Q: The target is a sulfotransferase family protein from Oscillatoriales.

Target sequence: MTRNKHIALWTCPRSRSTLMARAFEQLDGCLIFDEPLYALYLLKHGFDHPHRQAIIESCETNYENVIQQLTGNLPNGVSFSFQKYIAKHALPQFSRDWLKSLHNFFFN

Starting minibinder: SKVYRLDLSQNIKELEKELEETMKKAGMTTTTTTKLMNVVKSFFYDDDDDDDDDDDDDERDLKRFLAFLISALRLLAAQ

Every structure and binding effect here is a computational prediction, not a measurement.

The first mutant changes the binder's lysine 2 to asparagine and leucine 36 to valine. Lys2 touches target Leu102 and His103 and pairs backbones with Asn104; Leu36 touches target Ala23. Do the changes improve predicted binding, or are they a liability?

A: They improve it, giving a new running best. Asn2 adds a hydrogen bond to target Asn104, perhaps securing the strand pairing. Val36 meets target Gln26, and binder Leu69 takes over Ala23. Either change could be responsible.

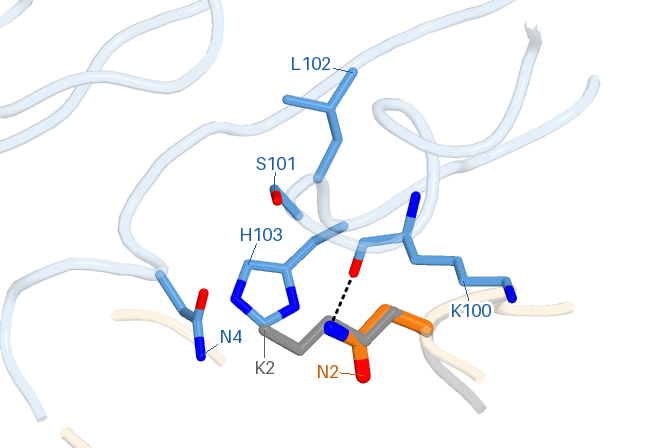
Lysine 2 to asparagine near target Lys100 and His103, with the old side chain gray, the new orange and target residues blue. Only one of the repeated predictions is pictured each time, with dashes for its possible hydrogen bonds; only those that persist from model to model count as bonds in the text.

Q: Next come leucine 6 to methionine, phenylalanine 68 to asparagine, alanine 72 to phenylalanine and glutamine 79 to arginine. On the target, Leu6 touches Phe107, Phe68 lies among Ile7, Leu9, Phe24, Phe82, Phe105 and Phe107, Ala72 skims that patch, and Gln79 grazes Lys5. Is predicted binding tighter than the running best's?

A: No, far weaker, with no reliable docking. Putting a small polar group in that greasy hollow is the likeliest cause, though bulk at binder position 72 may contribute.

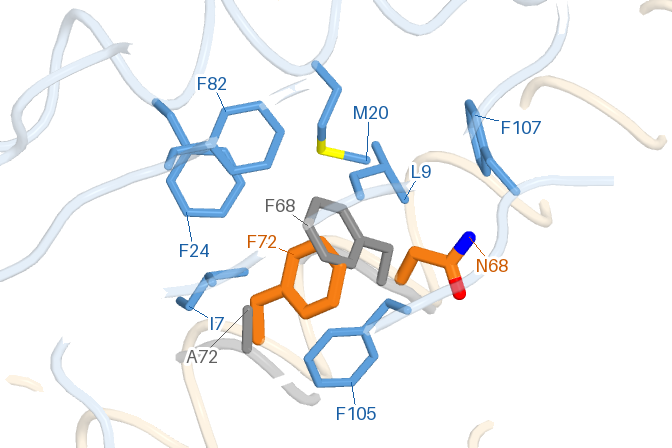
Phenylalanine 68 to asparagine and alanine 72 to phenylalanine, near target Ile7, Phe24 and Phe105.

Q: Take tyrosine 4 to valine, leucine 6 to isoleucine, methionine 28 to leucine and alanine 72 to tryptophan. Tyr4 hydrogen-bonds to target His103 and lies against Phe105, and Met28 touches target Leu27. Is there a predicted cost?

A: Yes, binding is lost. Val4 and Ile6 add backbone pairing, but the bond to target His103 disappears. Trp72 reaches widely while binder Leu69 and Leu76 each lose a partner, suggesting that it crowds its helix away.

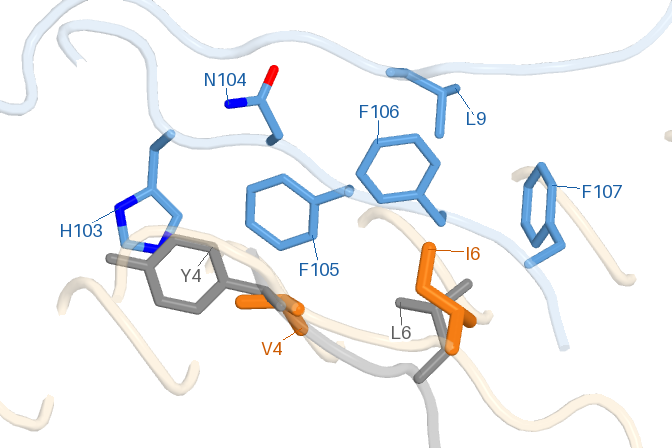
Tyrosine 4 to valine and leucine 6 to isoleucine, along target His103 to Phe107.

Q: What about leucine 6 to phenylalanine, valine 40 to alanine and glutamine 79 to asparagine? Only Leu6 has a firm target partner, Phe107. Is this mutant predicted to bind more or less avidly?

A: Less avidly. Phe6 spreads over target Phe105, Phe106 and Phe107, while binder Asn2 loses a hydrogen bond to Asn104. The contacts don't clearly explain the drop.

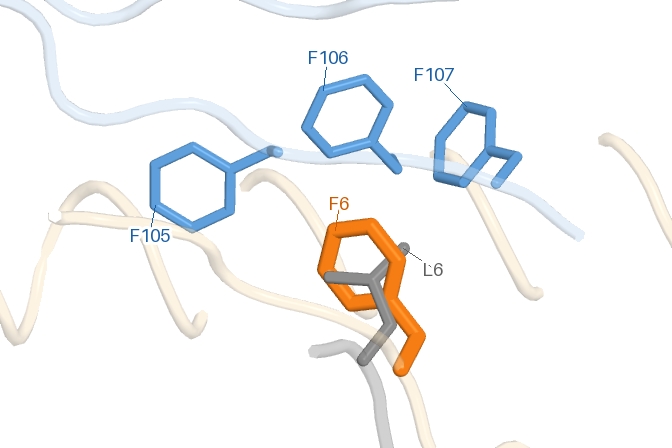
Leucine 6 to phenylalanine beside target Phe105, Phe106 and Phe107.

Q: Now methionine 28 to isoleucine, aspartate 46 to glutamine and leucine 76 to aspartate. On the target, Met28 meets Leu27, Asp46 brushes Arg16, and Leu76 rests on Ile7 and Phe80. Help or liability in the prediction?

A: A severe liability, leaving no trustworthy complex. Asp76 is the main suspect, since burying a charge against hydrophobic residues is costly.

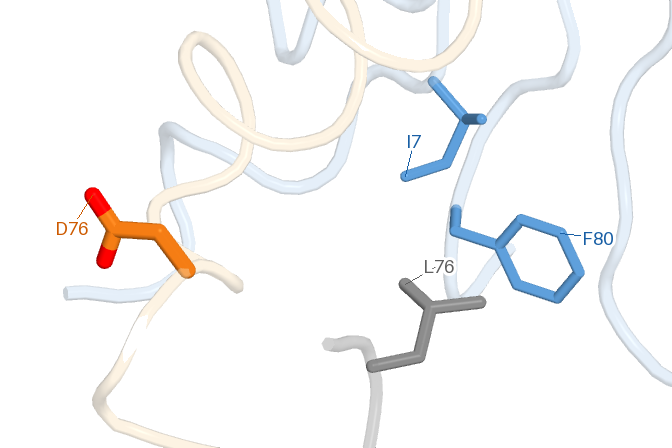
Leucine 76 to aspartate, overlaid on the earlier design's pose, beside target Ile7 and Phe80.

Q: Consider tyrosine 4 to methionine, phenylalanine 43 to tyrosine, alanine 72 to glycine and leucine 76 to isoleucine. On the target, Tyr4 holds His103, Phe43 touches Arg16 and Leu19, Ala72 skims Phe24, and Leu76 meets Ile7 and Phe80. Is modelled binding tighter?

A: No, much weaker. Tyr43 and Ile76 keep those partners, but Met4 loses target His103 and Gly72 loses Phe24. The missing tyrosine and glycine's tendency to loosen helices are plausible causes.

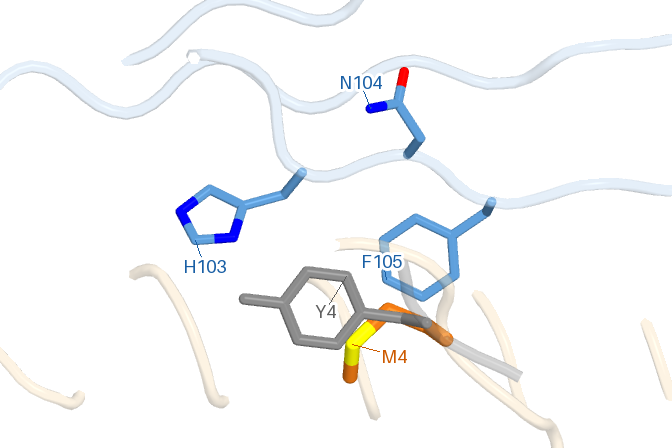
Tyrosine 4 to methionine beside target His103, Asn104 and Phe105.

Q: Next are serine 42 to glutamate, leucine 66 to isoleucine, leucine 75 to isoleucine and leucine 76 to isoleucine. Ser42 grazes target Leu19, Leu66 has no steady partner, and the other leucines cover target His103, Phe105, Ile7 and Phe80. Does this cost any predicted binding?

A: No, it gains, and becomes the running best. Glu42 forms a salt bridge with target Arg22, Ile75 reaches Ile7, and Ile76's backbone bonds to Lys5. Binder Asp47 also pairs with target Arg16. Charge matching and snugger packing may both help.

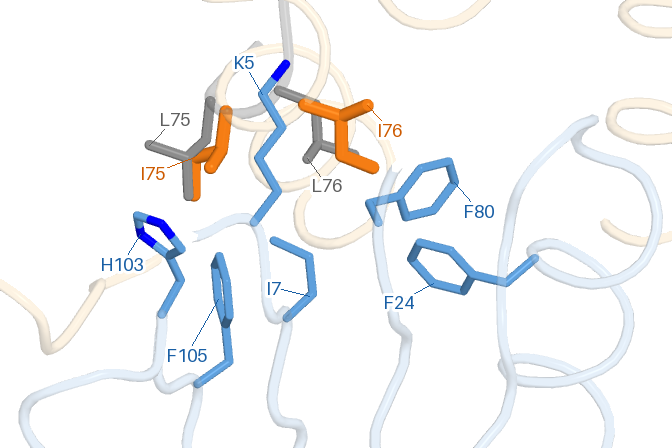
Leucine 75 to isoleucine and leucine 76 to isoleucine, near target Lys5, Ile7, Phe80 and Phe105.

Q: Then glutamate 20 to isoleucine, lysine 24 to alanine, aspartate 47 to threonine and glutamine 79 to proline. The first two lack steady target contacts, Asp47 pairs with target Arg16, and Gln79's backbone bonds to target Lys5. More or less avid, as modelled?

A: About equally avid, so the running best stays. Both interactions go, though binder Ala78 picks up target Lys5. The Arg16 salt bridge seems dispensable.

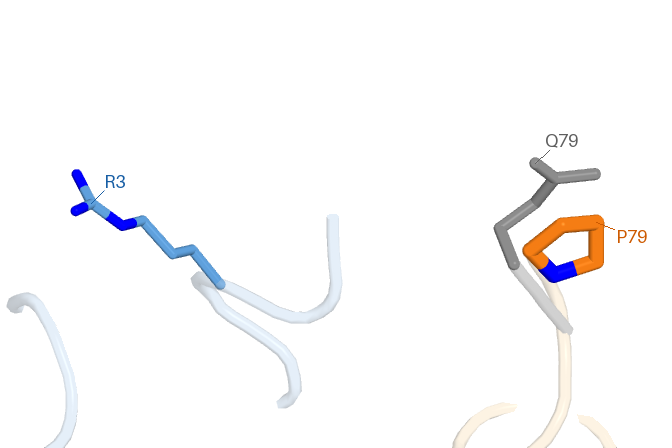
Glutamine 79 to proline near target Arg3.

Q: Try tyrosine 4 to histidine, leucine 6 to glutamate, valine 39 to glutamate and glutamine 79 to aspartate. On the target, Tyr4 and Leu6 cover His103, Phe105 and Phe107, Val39 touches Leu19, Arg22 and Ala23, and Gln79 bonds to Lys5. Predicted improvement or liability?

A: A large liability. Glu39 gains a salt bridge with target Arg22, but binder positions 2, 4 and 6 all let go. Polar replacements probably suit the target's aromatic strand poorly, undoing the pairing.

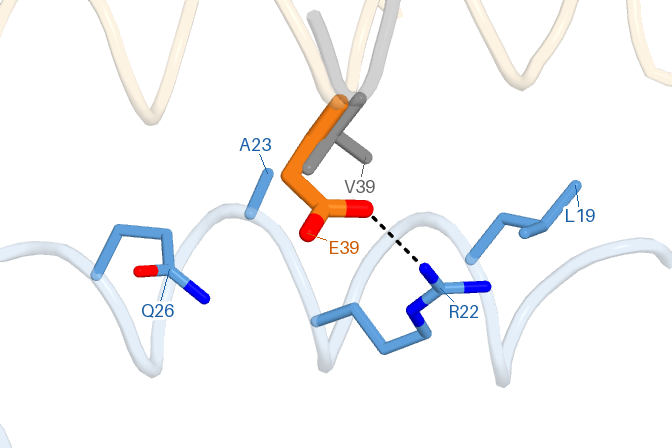
Valine 39 to glutamate among target Leu19, Arg22, Ala23 and Gln26.

Q: How about threonine 32 to phenylalanine and glutamate 42 to glutamine? Thr32 brushes target Gln26 and Leu27, and Glu42 pairs with target Arg22. Is binding expected to tighten?

A: No, it weakens. Phe32 settles on target Leu27 and Gln42 bonds to Gln26, but the salt bridge goes, and binder Val36, Val39 and Phe65 each lose a contact. The missing charge or the added bulk could be responsible.

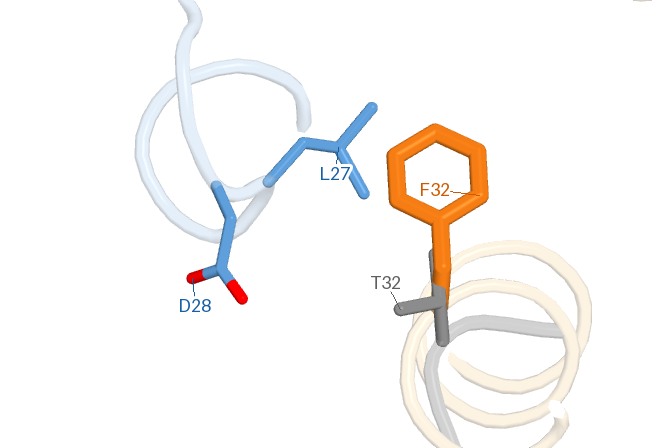
Threonine 32 to phenylalanine near target Leu27 and Asp28, with the old binder overlaid on the new pose.

Q: Next, lysine 35 to proline, phenylalanine 43 to tyrosine, isoleucine 76 to threonine and alanine 78 to threonine. On the target, Lys35 touches Gln26, Phe43 meets Arg16 and Leu19, and Ile76 meets Lys5, Ile7 and Phe80; Ala78 has no steady partner. Any predicted cost?

A: No, binding roughly holds, and the running best is unchanged. The packing largely survives, and Thr78 takes over bonding to target Lys5. Thr76, branched like isoleucine and uncharged, apparently still fits against target Ile7 and Phe80.

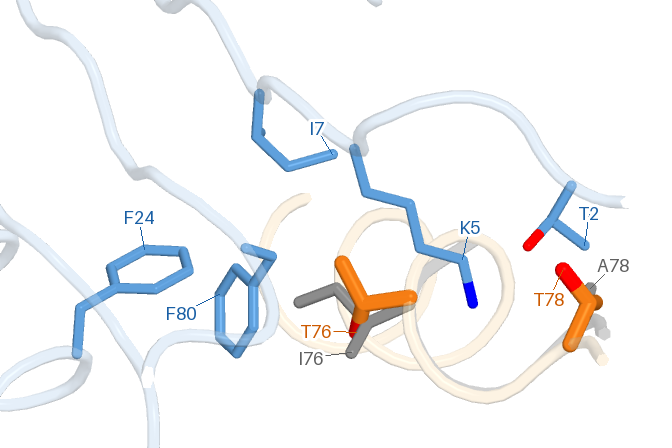
Isoleucine 76 to threonine and alanine 78 to threonine, near target Lys5, Ile7 and Phe80.

Q: Now asparagine 2 to glutamate, valine 39 to leucine, glutamate 42 to serine and isoleucine 76 to tryptophan. On the target, Asn2 holds Lys100 and Asn104, Val39 and Glu42 flank Arg22, and Ile76 covers Ile7 and Phe80. More or less avid in the model?

A: Less avid. Glu2 gains a salt bridge with target Arg3 and Leu39 adds Gln26, but Ser42 gives up Arg22, and Trp76 shifts from Ile7 toward Leu27. Those losses may outweigh the gains.

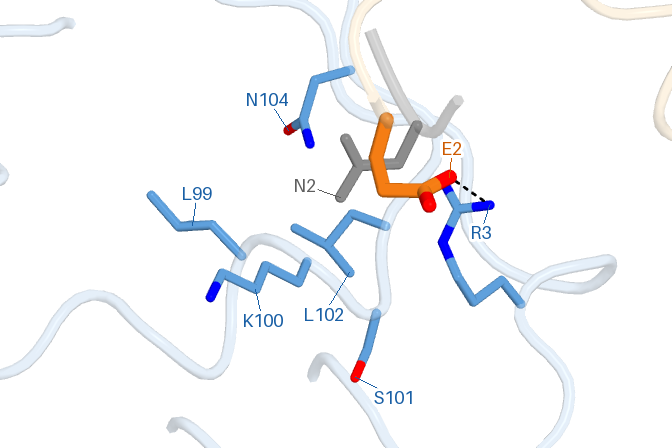
Asparagine 2 to glutamate near target Arg3, Lys100 and Asn104.

Q: Take phenylalanine 43 to leucine, alanine 72 to glutamine, isoleucine 76 to leucine and glutamine 79 to isoleucine. On the target, Phe43 touches Arg16 and Leu19, Ala72 now sits against Ile7 and Phe24, Ile76 covers Ile7 and Phe80, and Gln79 bonds to Lys5. Does this help or hurt predicted binding?

A: It hurts badly, and no dependable pose emerges. Leu76 worked in earlier designs, so suspicion falls on Gln72, a longer, polar residue in a tight hydrophobic space.

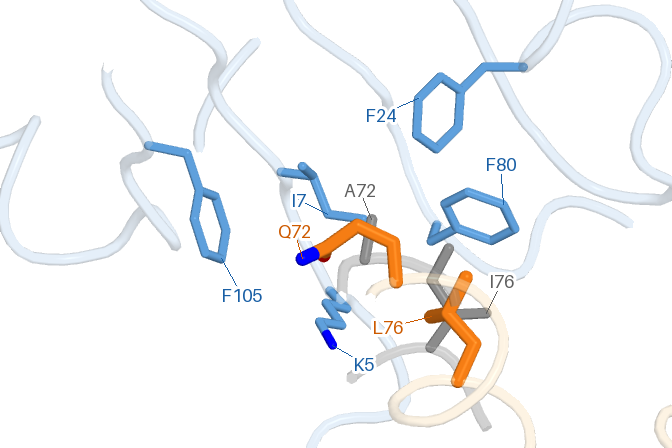
Isoleucine 76 to leucine and alanine 72 to glutamine, near target Ile7, Phe24 and Phe80.

Q: Consider asparagine 2 to leucine, valine 39 to tryptophan, phenylalanine 43 to tyrosine and phenylalanine 65 to serine. Asn2 bonds to target Asn104, Val39 and Phe43 share target Leu19, and Phe65 covers target Met20 and Ala23. Is the predicted grip tighter?

A: No, looser. Leu2 keeps the Asn104 bonds, but Ser65 only grazes target Met20. With Trp39 present, binder Lys35 and Val36 leave target Gln26, and Glu42 loses Arg22. Crowding at 39 and a gap at 65 are both plausible.

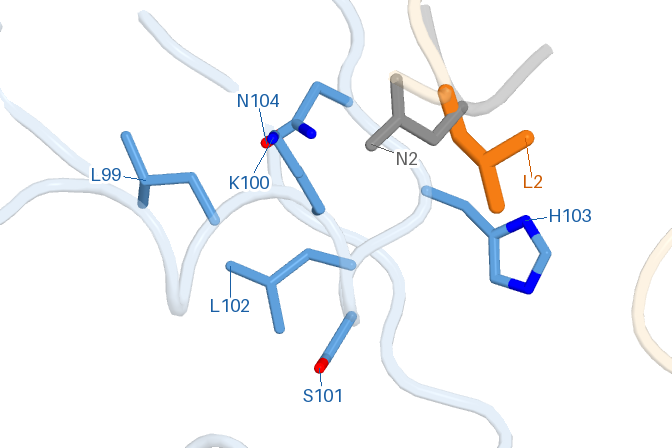
Asparagine 2 to leucine near target Lys100, His103 and Asn104.

Q: Then asparagine 11 to serine, lysine 35 to arginine, phenylalanine 43 to alanine and serine 71 to glutamate. Asn11 has no steady partner; the others touch target Gln26, Arg16 with Leu19, and Phe105, respectively. Is any predicted binding lost?

A: No, it stays about level, without displacing the running best. Arg35 and Glu71 keep their partners. Ala43 loses its packing but bonds to target Arg16 through its backbone, and binder Phe65 reaches Leu19, perhaps compensating.

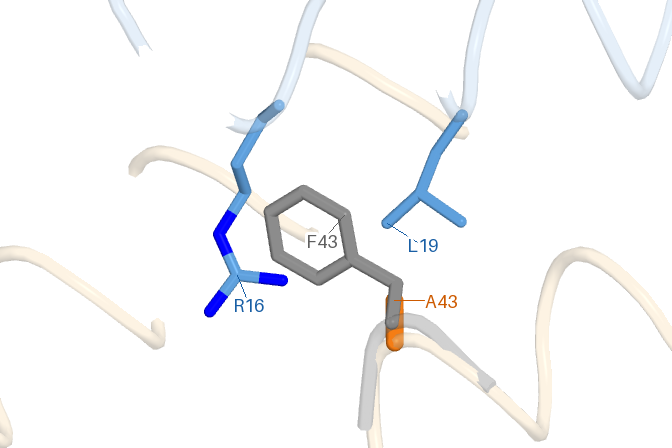
Phenylalanine 43 to alanine beside target Arg16 and Leu19.

Q: What of lysine 13 to glutamate, methionine 28 to tyrosine and glutamine 79 to leucine? Lys13 makes no steady target contact, Met28 touches target Leu27, and Gln79's backbone bonds to target Lys5. More or less avid by prediction?

A: More avid, making this the running best. Tyr28 stays on target Leu27, Leu79 lies against target Asn4 and Lys5, and binder Ile76 trades its Lys5 bond for packing. Added nonpolar contact at the edges may explain it, though no change is isolated.

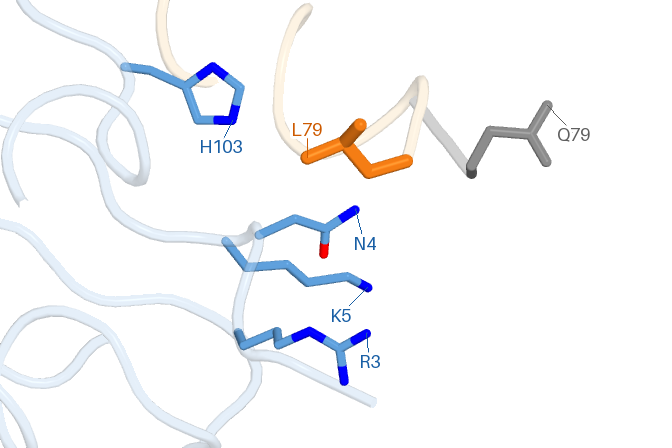
Glutamine 79 to leucine beside target Asn4 and Lys5.

Q: Now lysine 24 to alanine, phenylalanine 43 to valine, aspartate 46 to glutamate and aspartate 47 to valine. Of these, only Phe43 steadily touches the target, at Arg16 and Leu19. Predicted improvement or liability?

A: Neither; it's about neutral and isn't carried forward. Val43 keeps only target Leu19, which binder Val39 loses, while Glu46 and Val47 just brush the surface. The Arg16 end again appears to matter little.

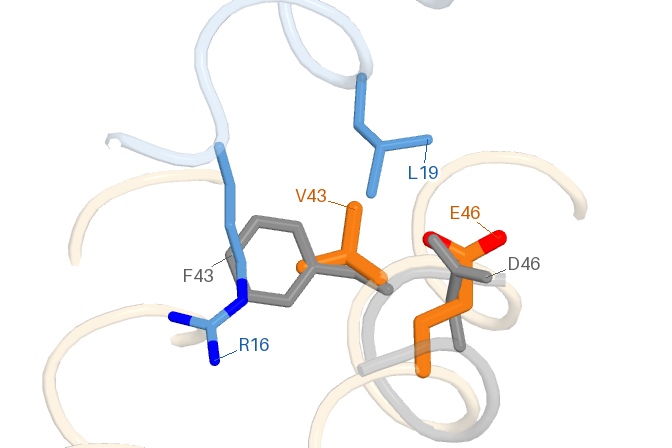
Phenylalanine 43 to valine and aspartate 46 to glutamate, near target Arg16 and Leu19.

Q: Which design is best overall?

A: The one that adds Glu13, Tyr28 and Leu79 to the retained Asn2, Val36, Glu42, Ile66, Ile75 and Ile76. It is predicted to bind far better than the start, with a confidently modelled interface.

Final sequence: SNVYRLDLSQNIEELEKELEETMKKAGYTTTTTTKVMNVVKEFFYDDDDDDDDDDDDDERDLKRFIAFLISALRIIAAL

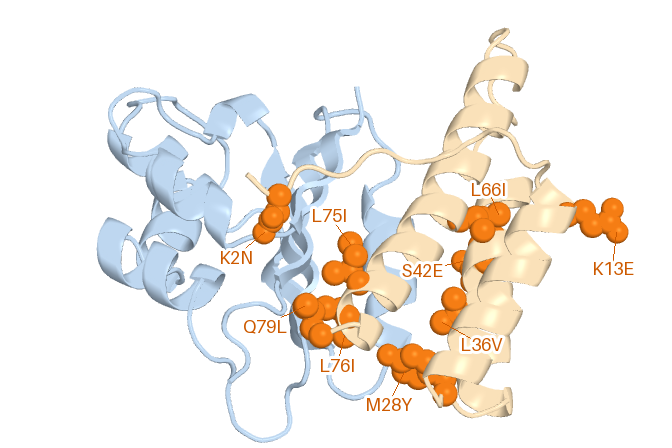
The final complex, with the target pale blue, the binder pale orange and side chains that differ from the start as orange spheres.

Q: What does this target want from a binder?

A: The predictions favor hydrophobic coverage of the target patch around Ile7, Phe24, Phe80 and Phe105, though the evidence comes from grouped changes. On the binder, that means a large aromatic at 68, a small alanine at 72, and compact, uncharged residues such as isoleucine at 75 and 76. They also favor a binder strand paired with target Asn104, with Tyr4 bonding to His103 and Leu6 covering Phe105 and Phe107.

Against the target helix, the preferred binder residues are valine at 39, phenylalanine at 65, and glutamate at 42 facing target Arg22. Tyr28 and Leu79 suit the edges, while binder positions 35, 43 and 47 tolerate variety.

The predictions disfavor charge at binder positions 6 and 76, replacing Tyr4, Phe68 or Ala72, and tryptophan at 39 or 76. Extra contacts at one spot repeatedly fail to pay when neighboring ones are lost.